# Recognition of a helical surface on H-NS by a minibinder

The surface covered in this case lies on H-NS, a histone-like DNA-binding protein from Burkholderiaceae. It runs along a long helix, through a loop and onto a short helix, with charged side chains bordering a largely hydrophobic strip. The binder is an 80-residue helical protein.

Target sequence: MATYKEVRTQIAQLEAEAETLRKQELDAVITEMREKIAELGITPDDLFGRRRARKPAAAAKKPREPKYQNPKTGETWTGMGRAPAWIVGKNRDRFLIQKG

Starting binder: SLEWEDVDALSDDEIRRAARRARRLLRRMKRRARRSSPAAREFMALFDRFIRRYDPNDRDYYRVMKRISSAFDALAEAAQ

Predicted starting complex, target first:
Amino acid sequence: MATYKEVRTQIAQLEAEAETLRKQELDAVITEMREKIAELGITPDDLFGRRRARKPAAAAKKPREPKYQNPKTGETWTGMGRAPAWIVGKNRDRFLIQKG
Amino acid sequence: SLEWEDVDALSDDEIRRAARRARRLLRRMKRRARRSSPAAREFMALFDRFIRRYDPNDRDYYRVMKRISSAFDALAEAAQ
């Protein structure tokens, strides 16, 4: 016979399972959408017009690559926008990602 | 290109506003697809049915729009 606390634990477990399935389902649909894009031959211009988009950006097509990494957690930051807590007020040079 | 916020850092109100911007982008994409090609219309119809499952104020709605936009950015880069 289940107690109240046992039922609450089962609910939490089911919620965690649901979150996992939700993420998996999202990823699967995005993959399917990418396949449809390729299958149908859709280009960015078809949906966004002439947005070559990010092209000059930034030194052109370079996405904002991570410049800094927290060595304890592995988190990265591009140096742009909001600074993560692990680097605020500290010497940023210590966190620079070195290119091999 | 659409500026995508770090959705995990946004408050609920900020998510609602960001999702509203994403919804406006979706409408523009549908309008453009209507004039582009039958294939673009077919894709947008499929995508619209999928994203309709999400609450427009939900972080996942914003994440889906971000992921799809990024997929097209990757295609534009590869085509050059």
């Amino acid at each position: 016979m289940a107690t109240y606390k046992e039922v609450r634990t089962q609910i939490a477990q089911l919620e965690a399972e649901a979150e996992t399935l939700r993420k998996q389902e999202l990823d699967a649909v995005i993959t399917e959408m990418r396949e449809k894009i390729a299958e149908l031959g859709i280009t960015p211009d078809d949906l966004f017009g002439r947005r070559r988009a990010r092209k000059p950006a930034a030194a052109a097509k370079k996405p904002r690559e991570p410049k800094y990494q927290n060595p304890k957690t592995g988190e990265t930051w591009t140096g742009m926008g909001r600074a993560p807590a692990w680097i605020v007020g500290k010497n940023r040079d210590r966190f620079l990602i070195q290119k091999g | 290109s659409l500026e995508w916020e770090d959705v995990d850092a946004l408050s609920d109100d900020e998510i609602r506003r960001a999702a509203r911007r994403a919804r406006r982008l979706l409408r523009r994409m549908k309008r453009r697809a209507r004039r582009s090609s039958p294939a673009a219309r077919e894709f947008m119809a499929l995508f619209d049915r999928f994203i309709r499952r999400y609450d427009p104020n939900d972080r996942d709605y914003y994440r889906v729009m971000k992921r799809i936009s990024s997929a097209f950015d990757a295609l534009a880069e590869a085509a050059q």

Nothing here is measured: the structures are modelled, and every effect on binding is a computational judgement of the predicted interface. Each candidate carries one mutation in the binder and is compared with the parent, the best design up to that point.

## 1. S36A

S36A is predicted to diminish binding. In the parent, this loop serine rests against target D46 and hydrogen-bonds to its backbone. Alanine has no hydroxyl to offer, which may remove an anchor for the loop. The candidate's pose is too uncertain to confirm this, and serine stays.

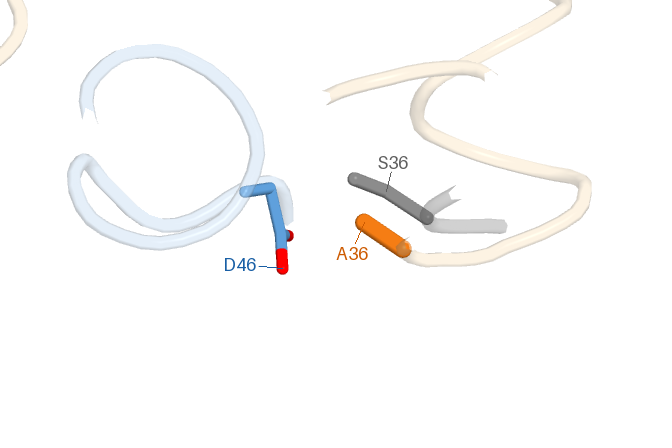
S36A near target D46, with the old side chain in gray, the new one in orange and the target in blue. Each close-up shows one of several predicted models, with close polar atoms joined by dashes; the description keeps to bonds found in a majority of the models.

## 2. R63Y

R63Y, in helix 4, is predicted to boost binding. The arginine has no steady partner, whereas tyrosine lies against target D27 and I30 and hydrogen-bonds to D27. A ring tipped with a hydroxyl seems well matched to a hydrophobic residue beside an acid. Binder W4 also gains contacts with target K23, L26 and D27, including a hydrogen bond to D27, while binder I68 leaves target I30. This candidate becomes the parent.

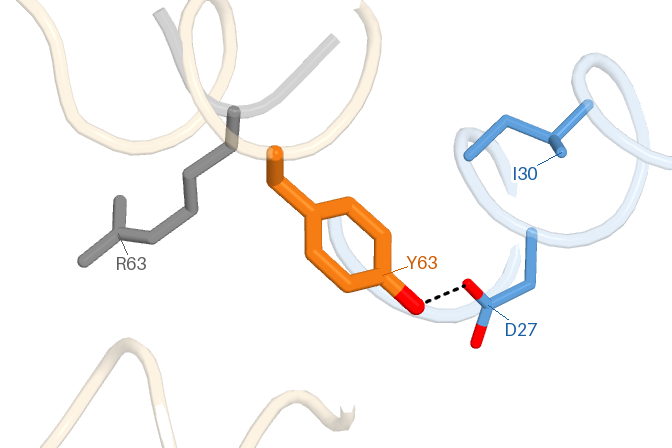
R63Y beside target D27 and I30.

## 3. L25I

L25I, in helix 2, leaves predicted binding essentially unchanged. Leucine packs against target F48, which isoleucine, branching closer to the backbone, only grazes. Binder M29 picks up a contact with target L47 and may make up the difference. The parent keeps its leucine.

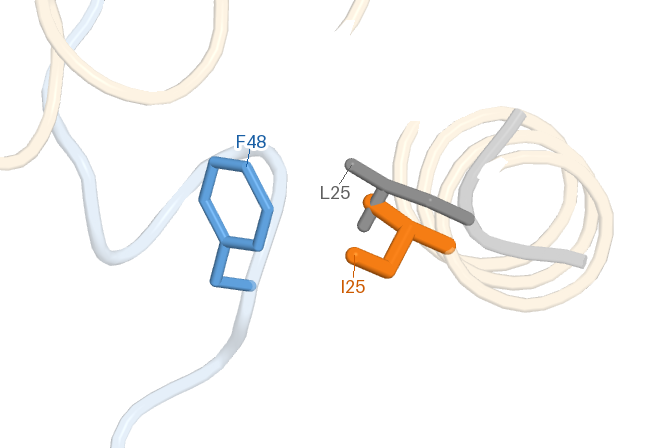
L25I next to target F48.

## 4. E42D

E42D is predicted to destabilize the complex. The glutamate, in helix 3, lies against target L40, but aspartate makes no lasting contact with the target. Since the charge is the same, the likely cause is lost reach: even an acidic side chain can contribute packing through its carbon stem. The mutation is dropped.

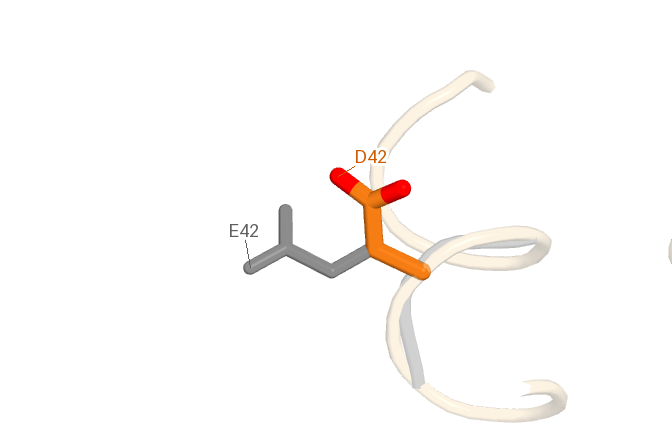
E42D, with the old binder laid onto the new pose and no target residue near enough to be drawn.

## 5. M29F

With M29F, in helix 2, binding is predicted to diminish. Methionine touches target F48, and phenylalanine reaches both L47 and F48. Elsewhere, binder R67 and S70 gain hydrogen bonds to target R34, but binder E42 and L46 lose their packing on target L40 and K36. The rigid ring may fit only at the expense of helix 3. Methionine is retained.

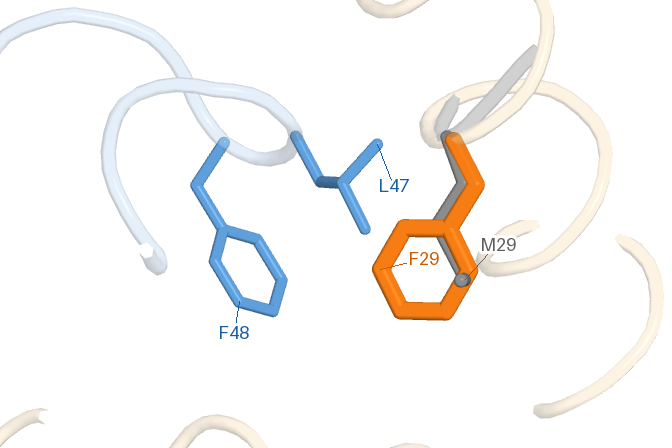
M29F against target L47 and F48, with the old binder laid onto the new pose.

## 6. D8A

D8A, in helix 1, has no clear effect on predicted stability. The aspartate forms a salt bridge with target K23 but also sits near the like charge of target E19. Alanine, which just brushes E19, removes attraction and repulsion together, and the two plausibly cancel. Binder W4 meanwhile trades its hydrogen bond to target D27 for one to E19. The parent stands.

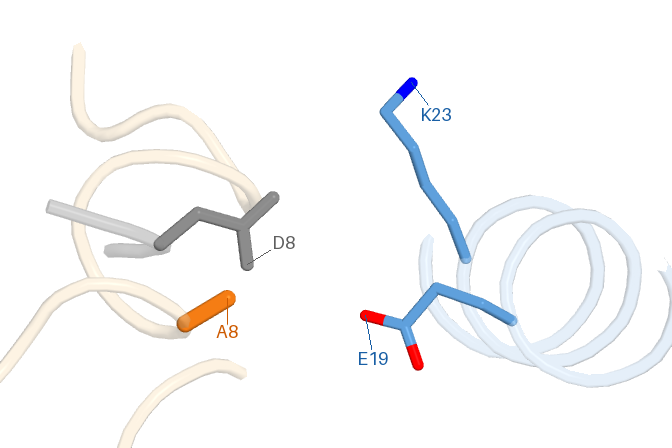
D8A near target E19 and K23.

## 7. L75W

L75W, in helix 4, is predicted to destabilize the complex. Leucine rests on target P44, while tryptophan spreads over I37, I42, T43, P44, L47 and F48. The pose shifts, however, and binder W4 loses its hold on target K23, L26 and D27, moving to R22. Binder F72 already covers the patch that the tryptophan enters, so the extra bulk probably forces the binder to reseat. Leucine remains.

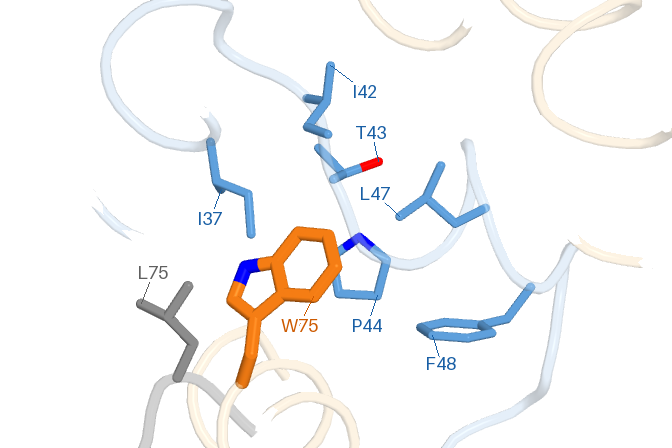
L75W among target I37, I42, T43, P44, L47 and F48.

## 8. R28M

For R28M, in helix 2, predicted binding holds about level. Arginine only skims target L47. Methionine packs against target F48, and binder M29 gains target L47. These added hydrophobic contacts bring no evident benefit, perhaps because binder L25 and M29 already cover F48. The mutation is not carried forward.

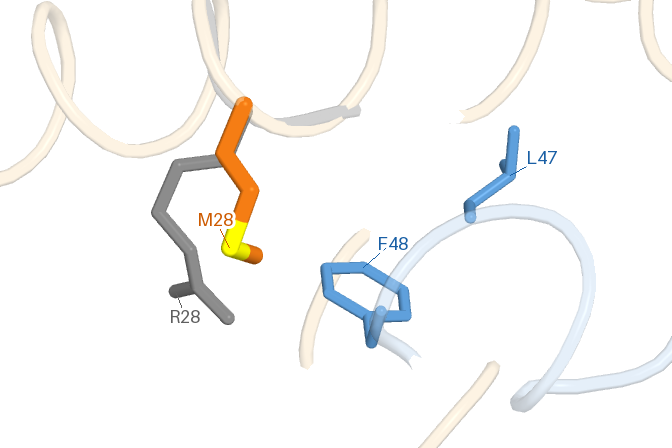
R28M beside target L47 and F48.

## 9. M29W

M29W is predicted to diminish binding. Like phenylalanine, tryptophan extends the helix 2 contact from target F48 to L47, and the same hydrogen bonds to target R34 appear. Again helix 3 gives ground: binder E42, F43 and L46 lose target L40, L47 and K36, respectively. The shared pattern suggests that this site suits a slender, flexible chain better than a ring, and methionine stays.

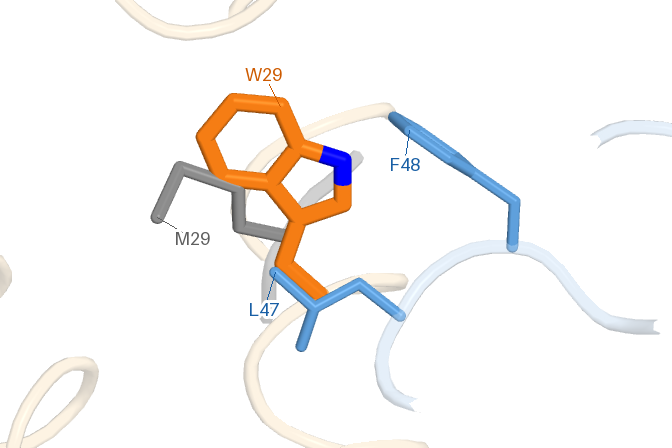
M29W against target L47 and F48.

## 10. F50H

F50H, in helix 3, is predicted to stabilize the complex. Phenylalanine packs on target V29 and M33. Histidine gives up M33, keeps V29 and adds a hydrogen bond to target E32, while binder I68 regains target I30. The position borders both hydrophobic and acidic residues, and a polar ring can probably serve both. This candidate is the new parent.

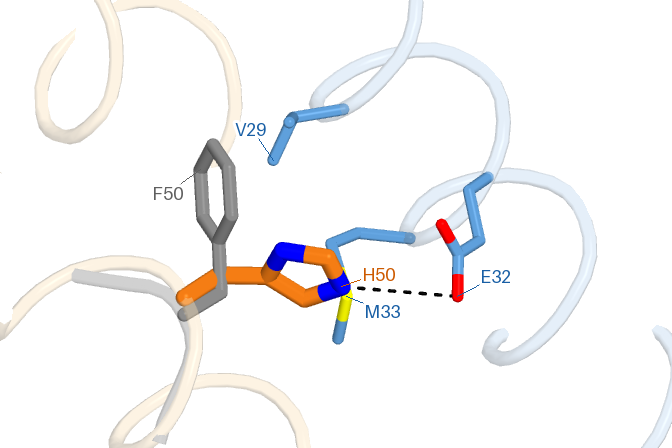
F50H with target V29, E32 and M33, the old binder laid onto the new pose.

## 11. D60E

The complex is predicted to be destabilized by D60E, in helix 4. Aspartate and glutamate both pack on target R22 and L26 and form a salt bridge with R22, so the contacts do not explain the result. The longer chain may simply be harder to hold in place. Aspartate is kept.

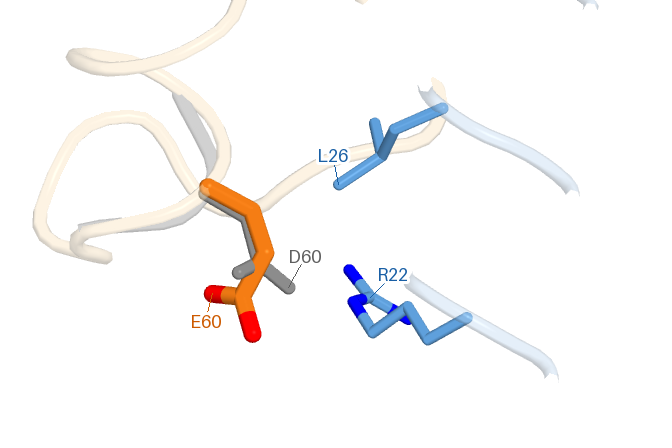
D60E at target R22 and L26, with the old binder laid onto the new pose.

## 12. L75A

L75A is predicted to diminish binding. The helix 4 leucine reaches target P44, whereas alanine makes no steady contact with the target. Taken with L75W, this points to a size preference, in which alanine falls short and tryptophan crowds the site. The parent is unchanged.

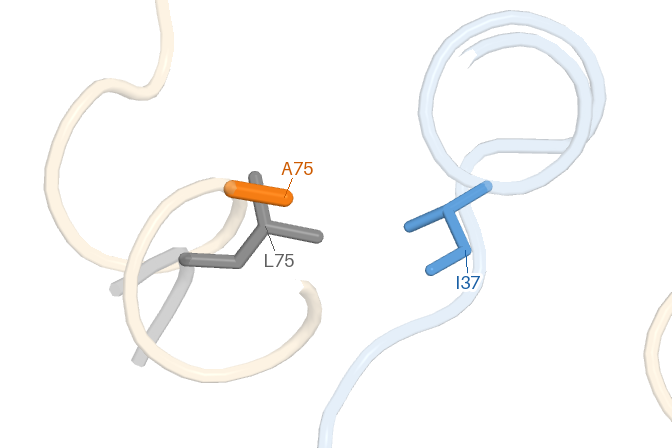
L75A near target I37, with the old binder laid onto the new pose.

## 13. D60V

D60V is predicted to destabilize the complex severely. Valine preserves the packing on target R22 and L26 but cannot form the salt bridge. Binder W4 also loses its hydrogen bond to target D27, binder D8 its salt bridge with target K23, and binder V64 its contact with target I30. Since glutamate costs less, charge appears to matter most here, with length a finer preference. The candidate is set aside.

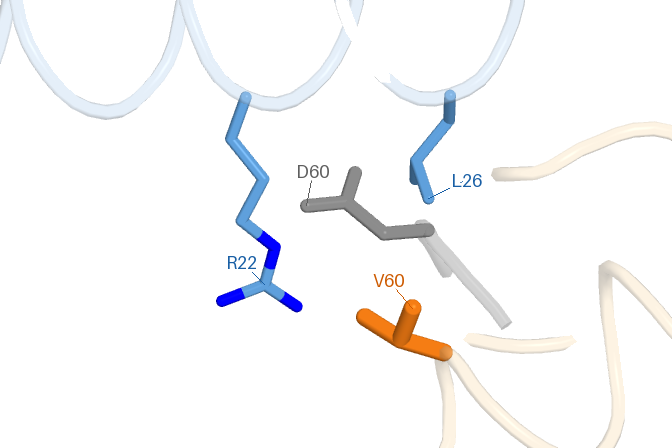
D60V at target R22 and L26.

## 14. A39F

A39F, in helix 3, makes little difference to predicted binding. Alanine is in only glancing contact with target L40 and I42. Phenylalanine packs on L40, and binder R32 gains a salt bridge with target D45. The position may be too peripheral for added packing to count, and alanine remains.

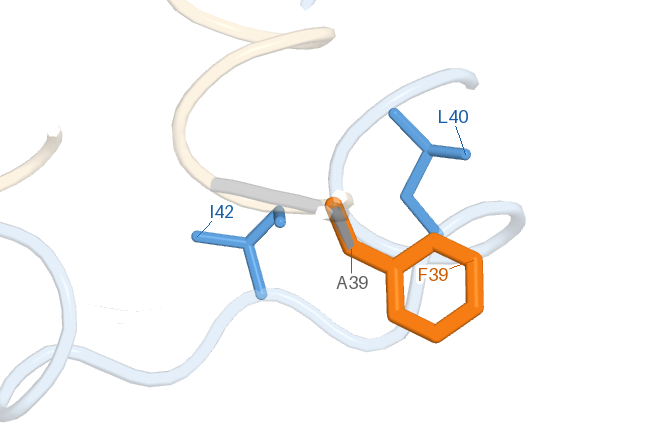
A39F by target L40 and I42, with the old binder laid onto the new pose.

## 15. Y54L

Y54L, in the loop between helices 3 and 4, is predicted to boost binding. Both side chains pack against target L26. Elsewhere, binder W4 gains packing on target D27 and binder L46 loses target M33. These small changes do not clearly account for the gain, though a compact aliphatic chain may nest better against L26. The mutation joins the parent.

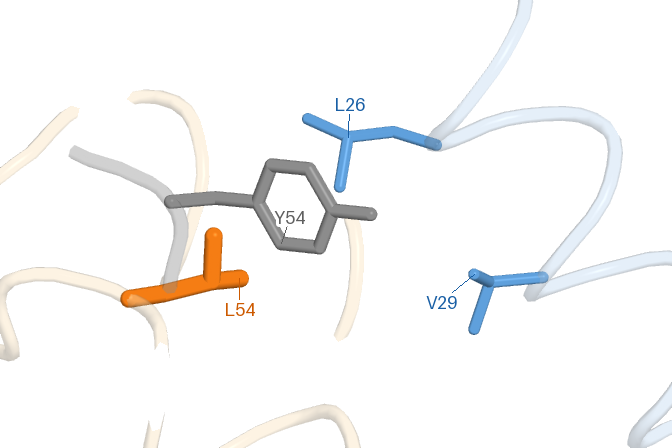
Y54L near target L26 and V29.

## 16. A39E

Predicted stability is about the same with A39E. Glutamate packs against target L40, where alanine barely reaches L40 and I42. An acid and an aromatic ring are thus both tolerated without benefit, as would be expected at the rim of an interface. The mutation is not adopted.

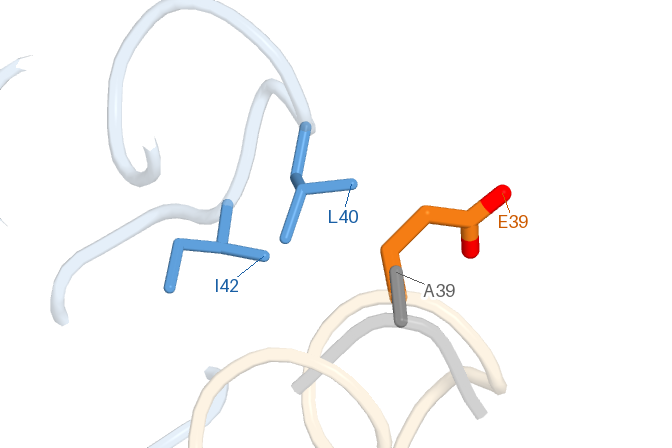
A39E by target L40 and I42.

## The resulting design

The best design carries R63Y, F50H and Y54L. It is predicted to bind far better than the starting binder, and its interface is modelled with confidence.

Final binder: SLEWEDVDALSDDEIRRAARRARRLLRRMKRRARRSSPAAREFMALFDRHIRRLDPNDRDYYYVMKRISSAFDALAEAAQ

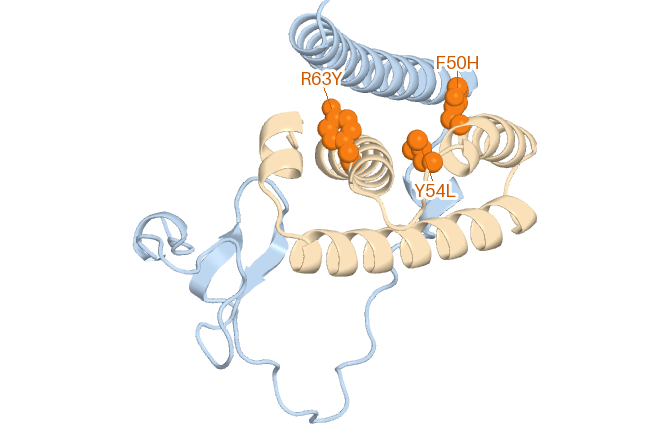
The whole final complex, with the target in pale blue, the binder in pale orange and the side chains that differ from the start as orange spheres.

## What this target asks of a binder

In the models, binder F43, F47, V64, I68 and F72 form a hydrophobic core over the target strip from L26 to F48, although none is tested by mutation. Around that core, the predictions favor moderately sized aliphatic side chains: binder M29 on target F48, binder L54 on target L26 and binder L75 on target P44.

Where the strip meets acidic residues, they favor rings that both pack and hydrogen-bond, with binder Y63 at target D27 and I30, and binder H50 at target V29 and E32. They also favor a short acid at binder position 60 facing target R22, a serine at 36 for the backbone of target D46, and a glutamate at 42 long enough to reach target L40. Binder positions 8, 25, 28 and 39 tolerate the substitutions tried.

The predictions weigh against aromatic rings at binder position 29, a much larger or smaller residue at 75 and, above all, replacing the acid at 60 with valine. Extra local contacts are not favored when the rest of the interface has to move to make room for them.